A binder to this site on the bacterial ribosome association toxin RatA faces a mixed chemical problem. Aromatic side chains lie among the acidic and basic groups of a helical surface, beside a loop and a strand, so covering the nonpolar parts also means accommodating polar groups that would otherwise be in water. The binder here is an antibody Fv. All structures and effects on binding are computational predictions, not measurements.

The RatA sequence is: MPFVKETVYINAPPEKVYDVIADVENFWRFSNLIKSITASGAATYHWIVNVYGIELEWEAKVVENIKPTRFAWESISGVENSGAYILESTKDGTNVIFSMEYHLPNLILEKLAQVVTGGFMEKVASEILANVKKELEVS

The starting Fv is: VH: EVQLQESGPSLVKPSQTLSLTCSVTGDSITSGVWNWIRKFPGNKLEYMGYIRSGDFTYYNPSLESRISITRDTSKNQYYLQLNSVTTEDTATYFCARVKNQPSLDYWGQGTTLTVSS VL: QAVVTQESALTTSPGETVTLTCRSSTGAVGDDNNANWVQEKPDHLFTGLIGGTSNRIPGVPARFSGSLIGDKAALTITGAQTEDEAIYFCALFYNLDWVFGGGTKLTVL

Co-folded model of the target and the binder:
Amino acid sequence: MPFVKETVYINAPPEKVYDVIADVENFWRFSNLIKSITASGAATYHWIVNVYGIELEWEAKVVENIKPTRFAWESISGVENSGAYILESTKDGTNVIFSMEYHLPNLILEKLAQVVTGGFMEKVASEILANVKKELEVS
Amino acid sequence: EVQLQESGPSLVKPSQTLSLTCSVTGDSITSGVWNWIRKFPGNKLEYMGYIRSGDFTYYNPSLESRISITRDTSKNQYYLQLNSVTTEDTATYFCARVKNQPSLDYWGQGTTLTVSS
Amino acid sequence: QAVVTQESALTTSPGETVTLTCRSSTGAVGDDNNANWVQEKPDHLFTGLIGGTSNRIPGVPARFSGSLIGDKAALTITGAQTEDEAIYFCALFYNLDWVFGGGTKLTVL
């Protein structure tokens, strides 16, 4: 099962970093690929993502919500994915470790291979973390 | 029904600080993204920035040295401060909401500010 | 930074279908730019019409629709009415920021 892991250092306290990450319905702002995120039940969110014209859709449930250190989810329908944010406090900030396991149908992988090179998911994750950093360091 | 209303001075002198208030009724500013946008003479719109839950802000880089956006959730109001204004800051200022999806759905009626000696 | 370009003016007639377009200097406009369409009527009356490229904001008449046409975002008014005479702005979302087009003045004669 494909896997992505990315890290970023953010000059902000882990409590503030966690508050951004755990505000799931507003997370669409950190990637132009995320079309919408809507609460659909207790700790459950409906995600719609568009990747170069390819629409991906899933339900995700928050399975760990341990402020300010760990935020984790699992898909319960649609595109299969699960992952976590691990936050490590430092003297002046926070190390953020994002990891995700996912499964894309072969037809979607074939379409993506026509328009992207290797490392696409790593680039997307890195861009998300950079935008999270951007909001937190200019606030 | 959600309503946003801008208020503040209509005239400010160059080098002074502009201060505007957006009053919100029909929704709570404790959630959602609360924006400032201005319209210059000649129909040019400029996105200025926002404040949202957790007091997180974003400012247009062209304004970042001069702009501050704050809120008072007990009054259900958010504020714009723009320092060191010039005649180039003469515009109509609007507040607008984004909530749950990337839609600027409700706008205030605007307040016109003139920067003049 | 991106420059967002719209037609400066368009003329239509009551009952006609008219399409306004929104172009980005950085390349093709996609769903990821979350195109918004807002209407300005006299005395700075701004009303959101479309967000997220195609999502009609609640209360907006069904004659307004948003889409992508080629490499542009588009607002289509199917069966234009005299009250649709207004300035229409598009806005594209870029990494926490919104970039507005110059607006299209729609005249309904």
């Amino acid at each position: 099962m494909p896997f992505v892991k990315e890290t970023v250092y953010i000059n902000a306290p882990p409590e503030k970093v966690y508050d951004v990450i755990a505000d799931v319905e507003n997370f669409w702002r950190f990637s132009n690929l995320i079309k919408s995120i809507t609460a659909s039940g207790a700790a459950t969110y409906h995600w719609i993502v568009n990747v170069y014209g390819i629409e991906l859709e899933w339900e995700a449930k928050v399975v760990e919500n341990i402020k300010p250190t760990r935020f984790a989810w699992e898909s319960i329908s649609g595109v299969e994915n699960s992952g976590a944010y691990i936050l490590e406090s430092t003297k002046d900030g926070t190390n953020v470790i994002f990891s995700m396991e996912y499964h894309l149908p072969n037809l979607i992988l074939e379409k993506l291979a026509q328009v992207v090179t290797g490392g696409f998911m790593e680039k997307v994750a890195s861009e998300i973390l950079a935008n999270v950093k951007k909001e937190l360091e200019v606030s | 029904e959600v309503q946003l209303q801008e208020s503040g001075p209509s005239l400010v002198k160059p080098s002074q600080t502009l201060s505007l208030t957006c009053s919100v009724t029909g929704d709570s500013i404790t959630s959602g993204v609360w924006n400032w946008i201005r319209k210059f003479p000649g129909n040019k719109l400029e996105y200025m920035g926002y404040i949202r839950s957790g007091d997180f802000t974003y400012y247009n880089p062209s304004l970042e040295s001069r702009i501050s956006i704050t809120r008072d959730t007990s009054k259900n109001q958010y504020y714009l401060q723009l320092n060191s204004v010039t005649t180039e800051d003469t515009a109509t200022y609007f507040c607008a909401r984004v909530k749950n999806q990337p839609s600027l759905d409700y706008w205030g009626q605007g307040t016109t500010l003139t920067v003049s000696s | 930074q991106a420059v967002v370009t719209q037609e400066s003016a368009l003329t239509t007639s009551p009952g006609e279908t008219v399409t306004l377009t929104c172009r980005s200097s950085t390349g093709a406009v996609g769903d990821d730019n979350n195109a918004n369409w807002v209407q300005e009527k006299p005395d700075h009356l701004f009303t959101g019409l479309i967000g997220g490229t195609s999502n009609r904001i609640p209360g907006v008449p069904a004659r307004f629709s948003g889409s992508l046409i080629g490499d542009k975002a588009a607002l289509t008014i199917t069966g234009a009415q005299t009250e649709d005479e207004a300035i229409y702005f598009c806005a594209l979302f870029y990494n926490l920021d919104w970039v507005f087009g110059g607006g299209t003045k729609l005249t309904v004669l």

Numbering is sequential along each chain. Binder residues carry the prefix VH or VL, and unprefixed residues belong to RatA. At the outset, CDR-H2 meets Asp23, Arg29 and Glu135, while CDR-H3 and CDR-L3 gather around Trp28. Each variant is made from, and compared with, the best design so far, called the incumbent.

The first variant has aspartate in place of VH Gly54, a CDR-H2 residue that grazes Lys16. Its predicted binding strength is far lower than that of the starting design, which is retained. No reliable pose emerges, but a carboxylate here may be repelled by Asp19 and Asp23, or the loop may need glycine's flexibility.

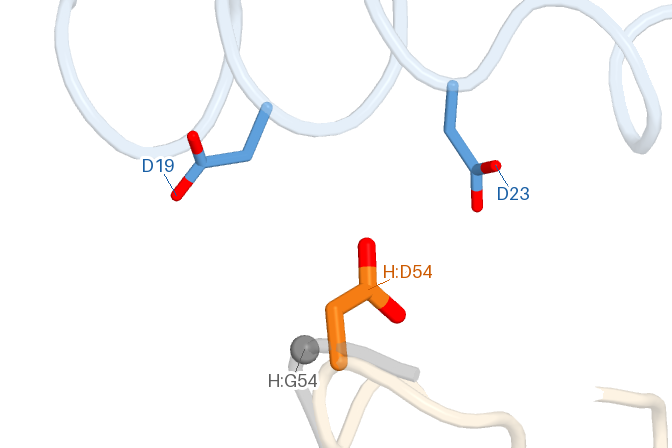
Aspartate in place of VH Gly54, overlaid on the earlier pose near Asp19 and Asp23, with the old residue gray, the new one orange and RatA residues blue. Each close-up shows one of several predicted models, with close polar atoms joined by dashes; the text follows the consensus of the predictions, so the two can differ.

The next variant combines methionine in place of VH Asn100, serine in place of VH Gln101 and serine in place of VL Asn95. Both old CDR-H3 residues brush Trp28, the former also Ile37, while VL Asn95 in CDR-L3 hydrogen-bonds to Asn131. Together the mutations are predicted to make a far better binder, which becomes the incumbent. The methionine lies against Trp28, Ser36 and Ile37, VH Ser101 bonds backbone to backbone with Lys35, and VL Ser95 keeps Asn131 while adding hydrogen bonds to Asn32. CDR-L1 also gains bonds to Asn32 and Lys35. Closer engagement of this loop and strand probably explains the gain, though no single mutation can be credited.

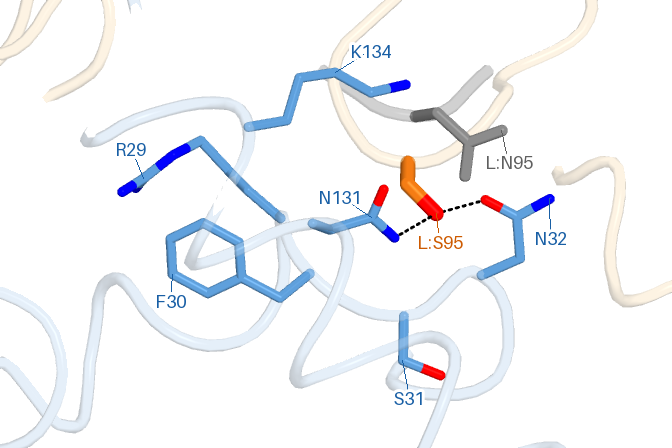
Serine in place of VL Asn95, with RatA residues including Asn32 and Asn131.

Phenylalanine in place of VH Tyr50 removes the hydroxyl from a CDR-H2 residue that rests on Arg29 and hydrogen-bonds to both Arg29 and Glu135. The mutation leaves the Fv a much weaker predicted binder and is dropped. The complex cannot be modelled with confidence, but since the ring remains, the hydroxyl's bonds are the likely loss.

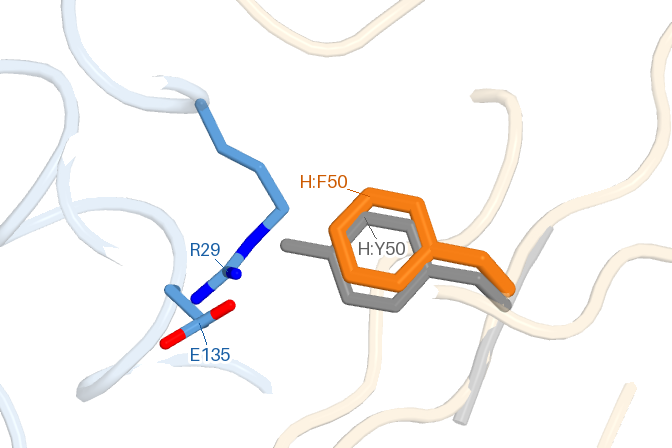
Phenylalanine in place of VH Tyr50, overlaid on the earlier pose beside Arg29 and Glu135.

Another variant carries aspartate in place of VH Ser53 and arginine in place of both VH Lys99 and VH Ser101. The old residues respectively hydrogen-bond to Asp23 and Asn26, skim Trp28, and pair with the Lys35 backbone. The resulting Fv is expected to bind about as tightly as the incumbent, which stays. The aspartate finds no steady partner, and VH Met100 loses touch with Ile37, but both arginines preserve their predecessors' contacts. A glancing contact and a main-chain bond plausibly ask little of a side chain, although opposing effects could be cancelling.

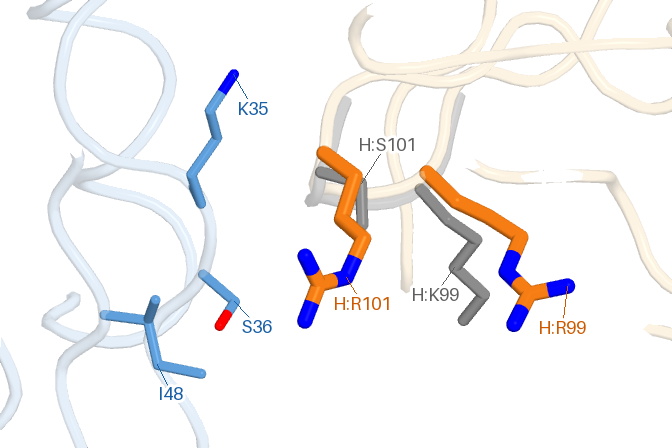
Arginine in place of VH Lys99 and VH Ser101, with Lys35, Ser36 and Ile48.

Alanine in place of VH Val98 trims a CDR-H3 side chain that sits against Trp28. Computed binding strength is higher than the incumbent's, and the mutation is carried forward. Alanine still touches Trp28, while VH Met100 leaves the indole and forms a backbone hydrogen bond with Ile37, and VH Ser101 settles against Ser36. The smaller residue may let the loop lie closer along the strand.

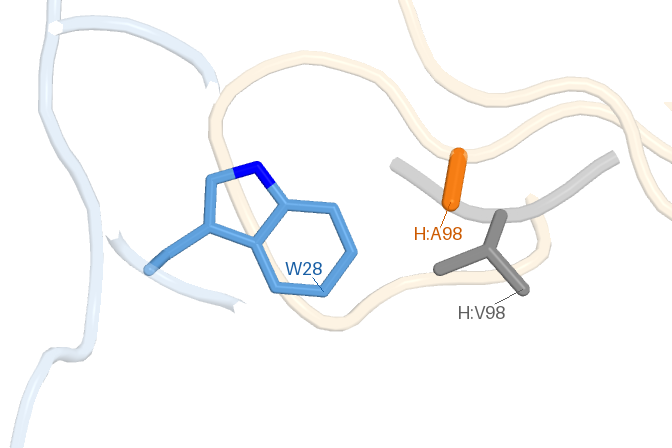
Alanine in place of VH Val98, beside Trp28.

Histidine in place of VH Tyr50 is then combined with threonine in place of VL Asp31 and glutamate in place of VL Gly52. The tyrosine links Arg29 and Glu135, the CDR-L1 aspartate makes a salt bridge with Lys35 and bonds to Asn50, and the CDR-L2 glycine's backbone bonds to Lys35. This set is predicted to give a far poorer binder and is discarded. Threonine keeps a bond to Asn50, but histidine hardly reaches Arg29 and glutamate only grazes Lys35. Two polar networks appear to suffer at once, and their shares cannot be separated.

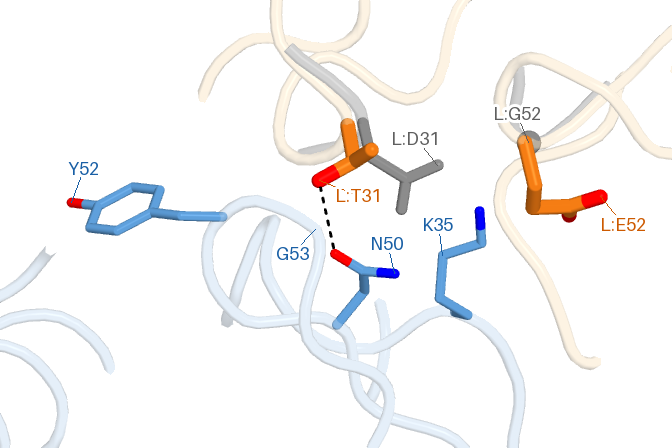
Threonine in place of VL Asp31 and glutamate in place of VL Gly52, near RatA's Lys35, Asn50 and Tyr52.

Isoleucine in place of VL Ser95 changes a residue now hydrogen-bonded to the side chain and backbone of Asn32. It leaves the Fv a far weaker binder by prediction, so serine stays. The pose is uncertain, but a branched hydrocarbon cannot replace a hydroxyl's bonds and may crowd the target's loop.

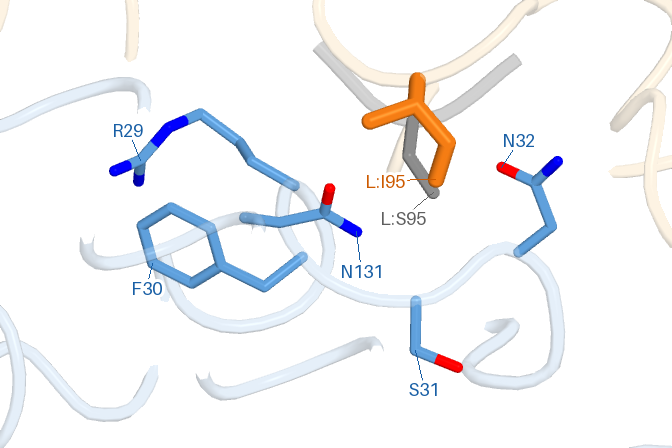
Isoleucine in place of VL Ser95, with Arg29 through Asn32 and Asn131.

Tyrosine in place of VH Ala98 puts an aromatic ring where a methyl group meets Trp28. The resulting Fv is modelled as binding much more loosely, and alanine is kept. Tyrosine also contacts Trp28, but VH Met100 loses its backbone bond to Ile37 and its contact with Thr38. Together with the valine result, this suggests that bulk here holds CDR-H3 away from the strand.

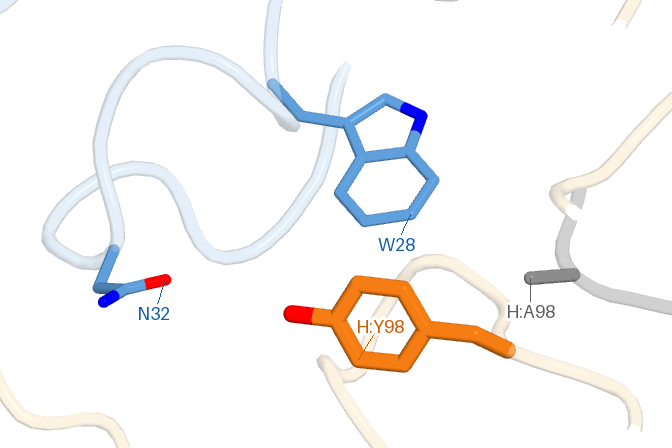
Tyrosine in place of VH Ala98, with Trp28 and Asn32.

The next variant has serine in place of VH Gly32 and phenylalanine in place of both VH Thr57 and VL Leu96. The first two lightly touch Asn26 and Glu135 respectively, whereas the leucine nestles among Arg29, Phe30 and Lys134 and bonds through its backbone to Arg29. Predicted binding strength falls far below that of the incumbent, which stands. No dependable pose is available. Crowding at the leucine's site is plausible, but any of the three mutations could contribute.

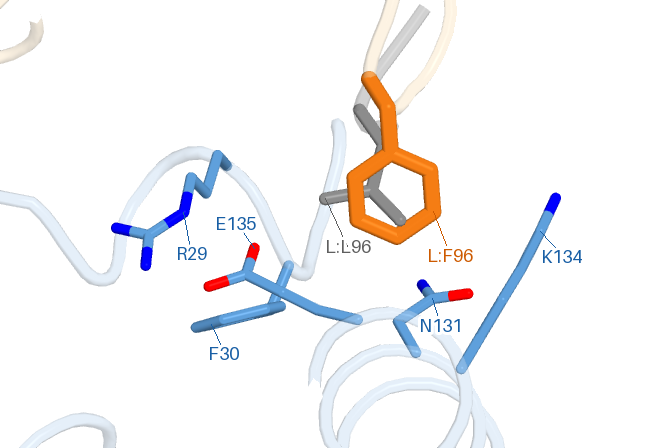
Phenylalanine in place of VL Leu96, with RatA residues including Arg29, Phe30 and Lys134.

Threonine in place of VH Val33, glycine in place of VH Tyr58 and lysine in place of VH Ser101 also come together. The valine lies on Trp28 and Arg29, the tyrosine on Lys134, and the serine on Ser36. The combination is predicted to produce a much poorer binder and is set aside. Its pose is unresolved, though losing a ring and making a nonpolar contact polar could both cost packing.

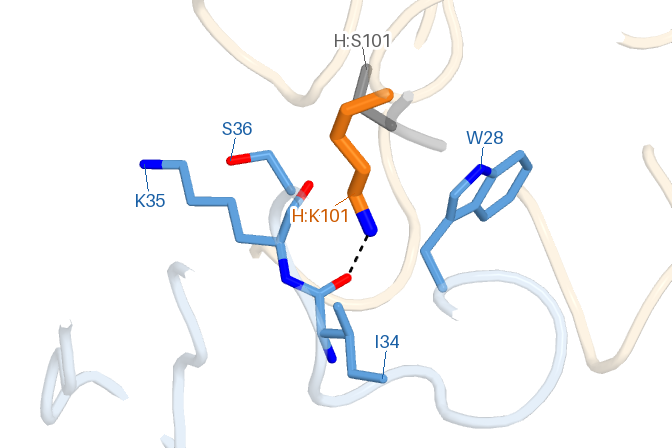
Lysine in place of VH Ser101, with Trp28, Ile34, Lys35 and Ser36.

Serine in place of VL Asp32 shortens and neutralizes a CDR-L1 residue resting against the target's Asn32. This leaves the Fv a far weaker computed binder, and aspartate remains. Serine keeps the contact, but VL Phe93 loses its backbone bond to Asn32. The aspartate may help organize its neighbours, although the contacts do not explain so large an effect.

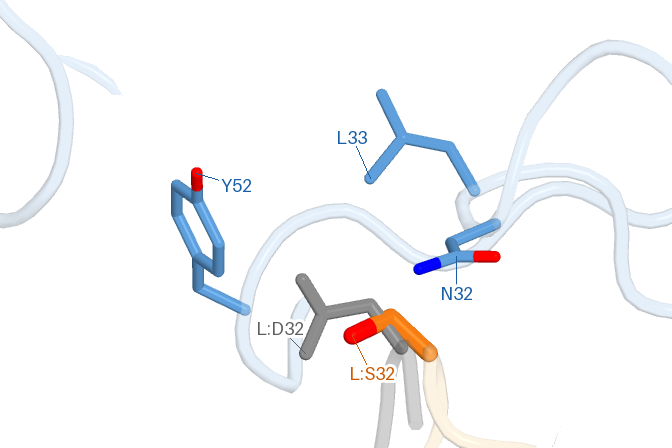
Serine in place of VL Asp32, with RatA's Asn32, Leu33 and Tyr52.

Isoleucine in place of VH Val33 adds one carbon to the CDR-H1 contact with Trp28 and Arg29. The variant is expected to bind far less tightly and is not adopted. Isoleucine keeps both contacts and reaches Asn26, yet Lys35 loses its salt bridge to VL Asp31 and its bond to VL Gly52, and VH Met100 leaves Thr38. The extra bulk may shift the whole Fv on the target.

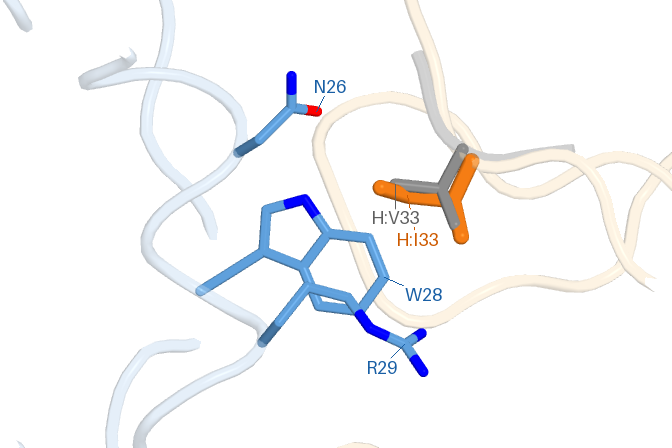
Isoleucine in place of VH Val33, with Asn26, Trp28 and Arg29.

Asparagine in place of VH Met100 restores the starting residue where methionine now touches Glu25 and Thr38 and pairs with the Ile37 backbone. Modelled binding strength is higher, and this variant becomes the incumbent. Asparagine keeps the pairing and adds hydrogen bonds to Glu25 and the Ile37 backbone, while VH Thr57 gains one to Ser139. With the loop seated against the strand, an amide seems to suit these polar neighbours better than a thioether.

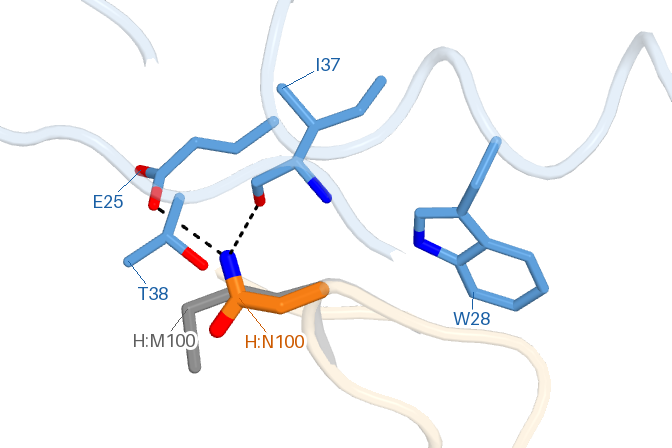
Asparagine in place of VH Met100, with Glu25, Trp28, Ile37 and Thr38.

Isoleucine in place of VH Gly32 adds a branched side chain where CDR-H1 just reaches Asn26. It is predicted to make a poorer binder, so glycine stays. Contact with Asn26 remains marginal. Despite some new contacts elsewhere, VH Ala98 loses Trp28, and VH Asn100 loses its Glu25 bond and its backbone pairing with Ile37, which suggests that CDR-H3 is displaced.

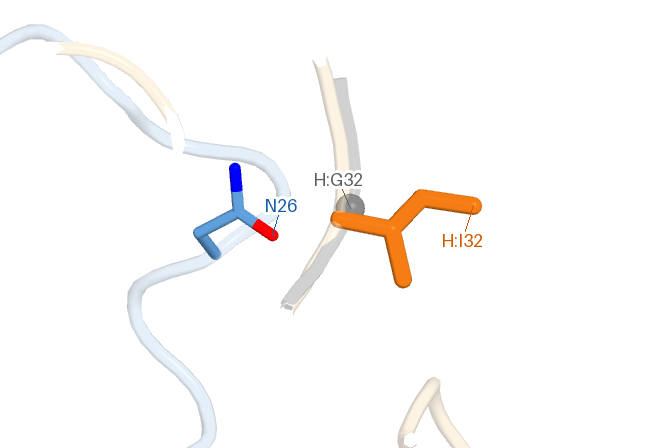
Isoleucine in place of VH Gly32, beside Asn26.

The best design overall therefore has alanine in place of VH Val98, serine in place of VH Gln101 and serine in place of VL Asn95. It is predicted to bind far better than the starting Fv, with a confidently modelled interface.

Its sequence is: VH: EVQLQESGPSLVKPSQTLSLTCSVTGDSITSGVWNWIRKFPGNKLEYMGYIRSGDFTYYNPSLESRISITRDTSKNQYYLQLNSVTTEDTATYFCARAKNSPSLDYWGQGTTLTVSS VL: QAVVTQESALTTSPGETVTLTCRSSTGAVGDDNNANWVQEKPDHLFTGLIGGTSNRIPGVPARFSGSLIGDKAALTITGAQTEDEAIYFCALFYSLDWVFGGGTKLTVL

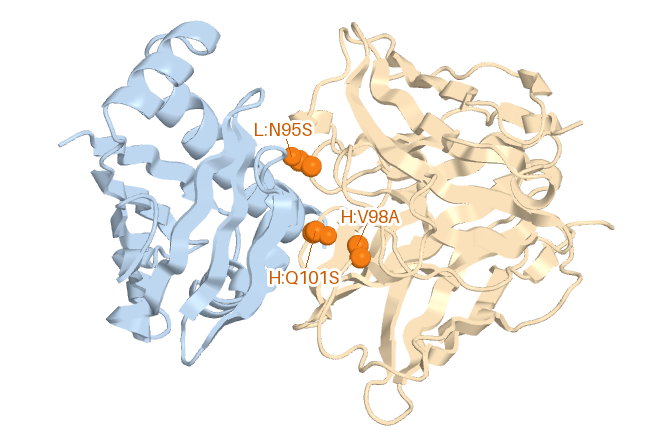
The final complex, with RatA pale blue, the Fv pale orange and side chains that differ from the start as orange spheres.

Against this target, the predictions favor closely fitted nonpolar side chains around Trp28, Arg29 and Phe30, supplied by VH Val33, VH Ala98, VH Pro102, VL Phe93 and VL Leu96. Around these they favor specific polar partners: the VH Tyr50 hydroxyl for Arg29 and Glu135, the VH Asn100 amide for Glu25 and the Ile37 backbone, VL Ser95 and VL Asp32 at Asn32, and the VL Asp31 carboxylate for Lys35. VH Arg52 bridges Asp23 and Glu135, and VH Phe56 covers Val20 and Leu136, though neither is tested by mutation.

The predictions argue against added bulk at VH positions 32, 33 and 98, an acid at VH position 54, and loss of the hydroxyl at VH position 50 or VL position 95. A larger side chain can keep or extend its own contacts while costing hydrogen bonds elsewhere, so the favored residue is often the one that lets neighbouring loops reach their partners.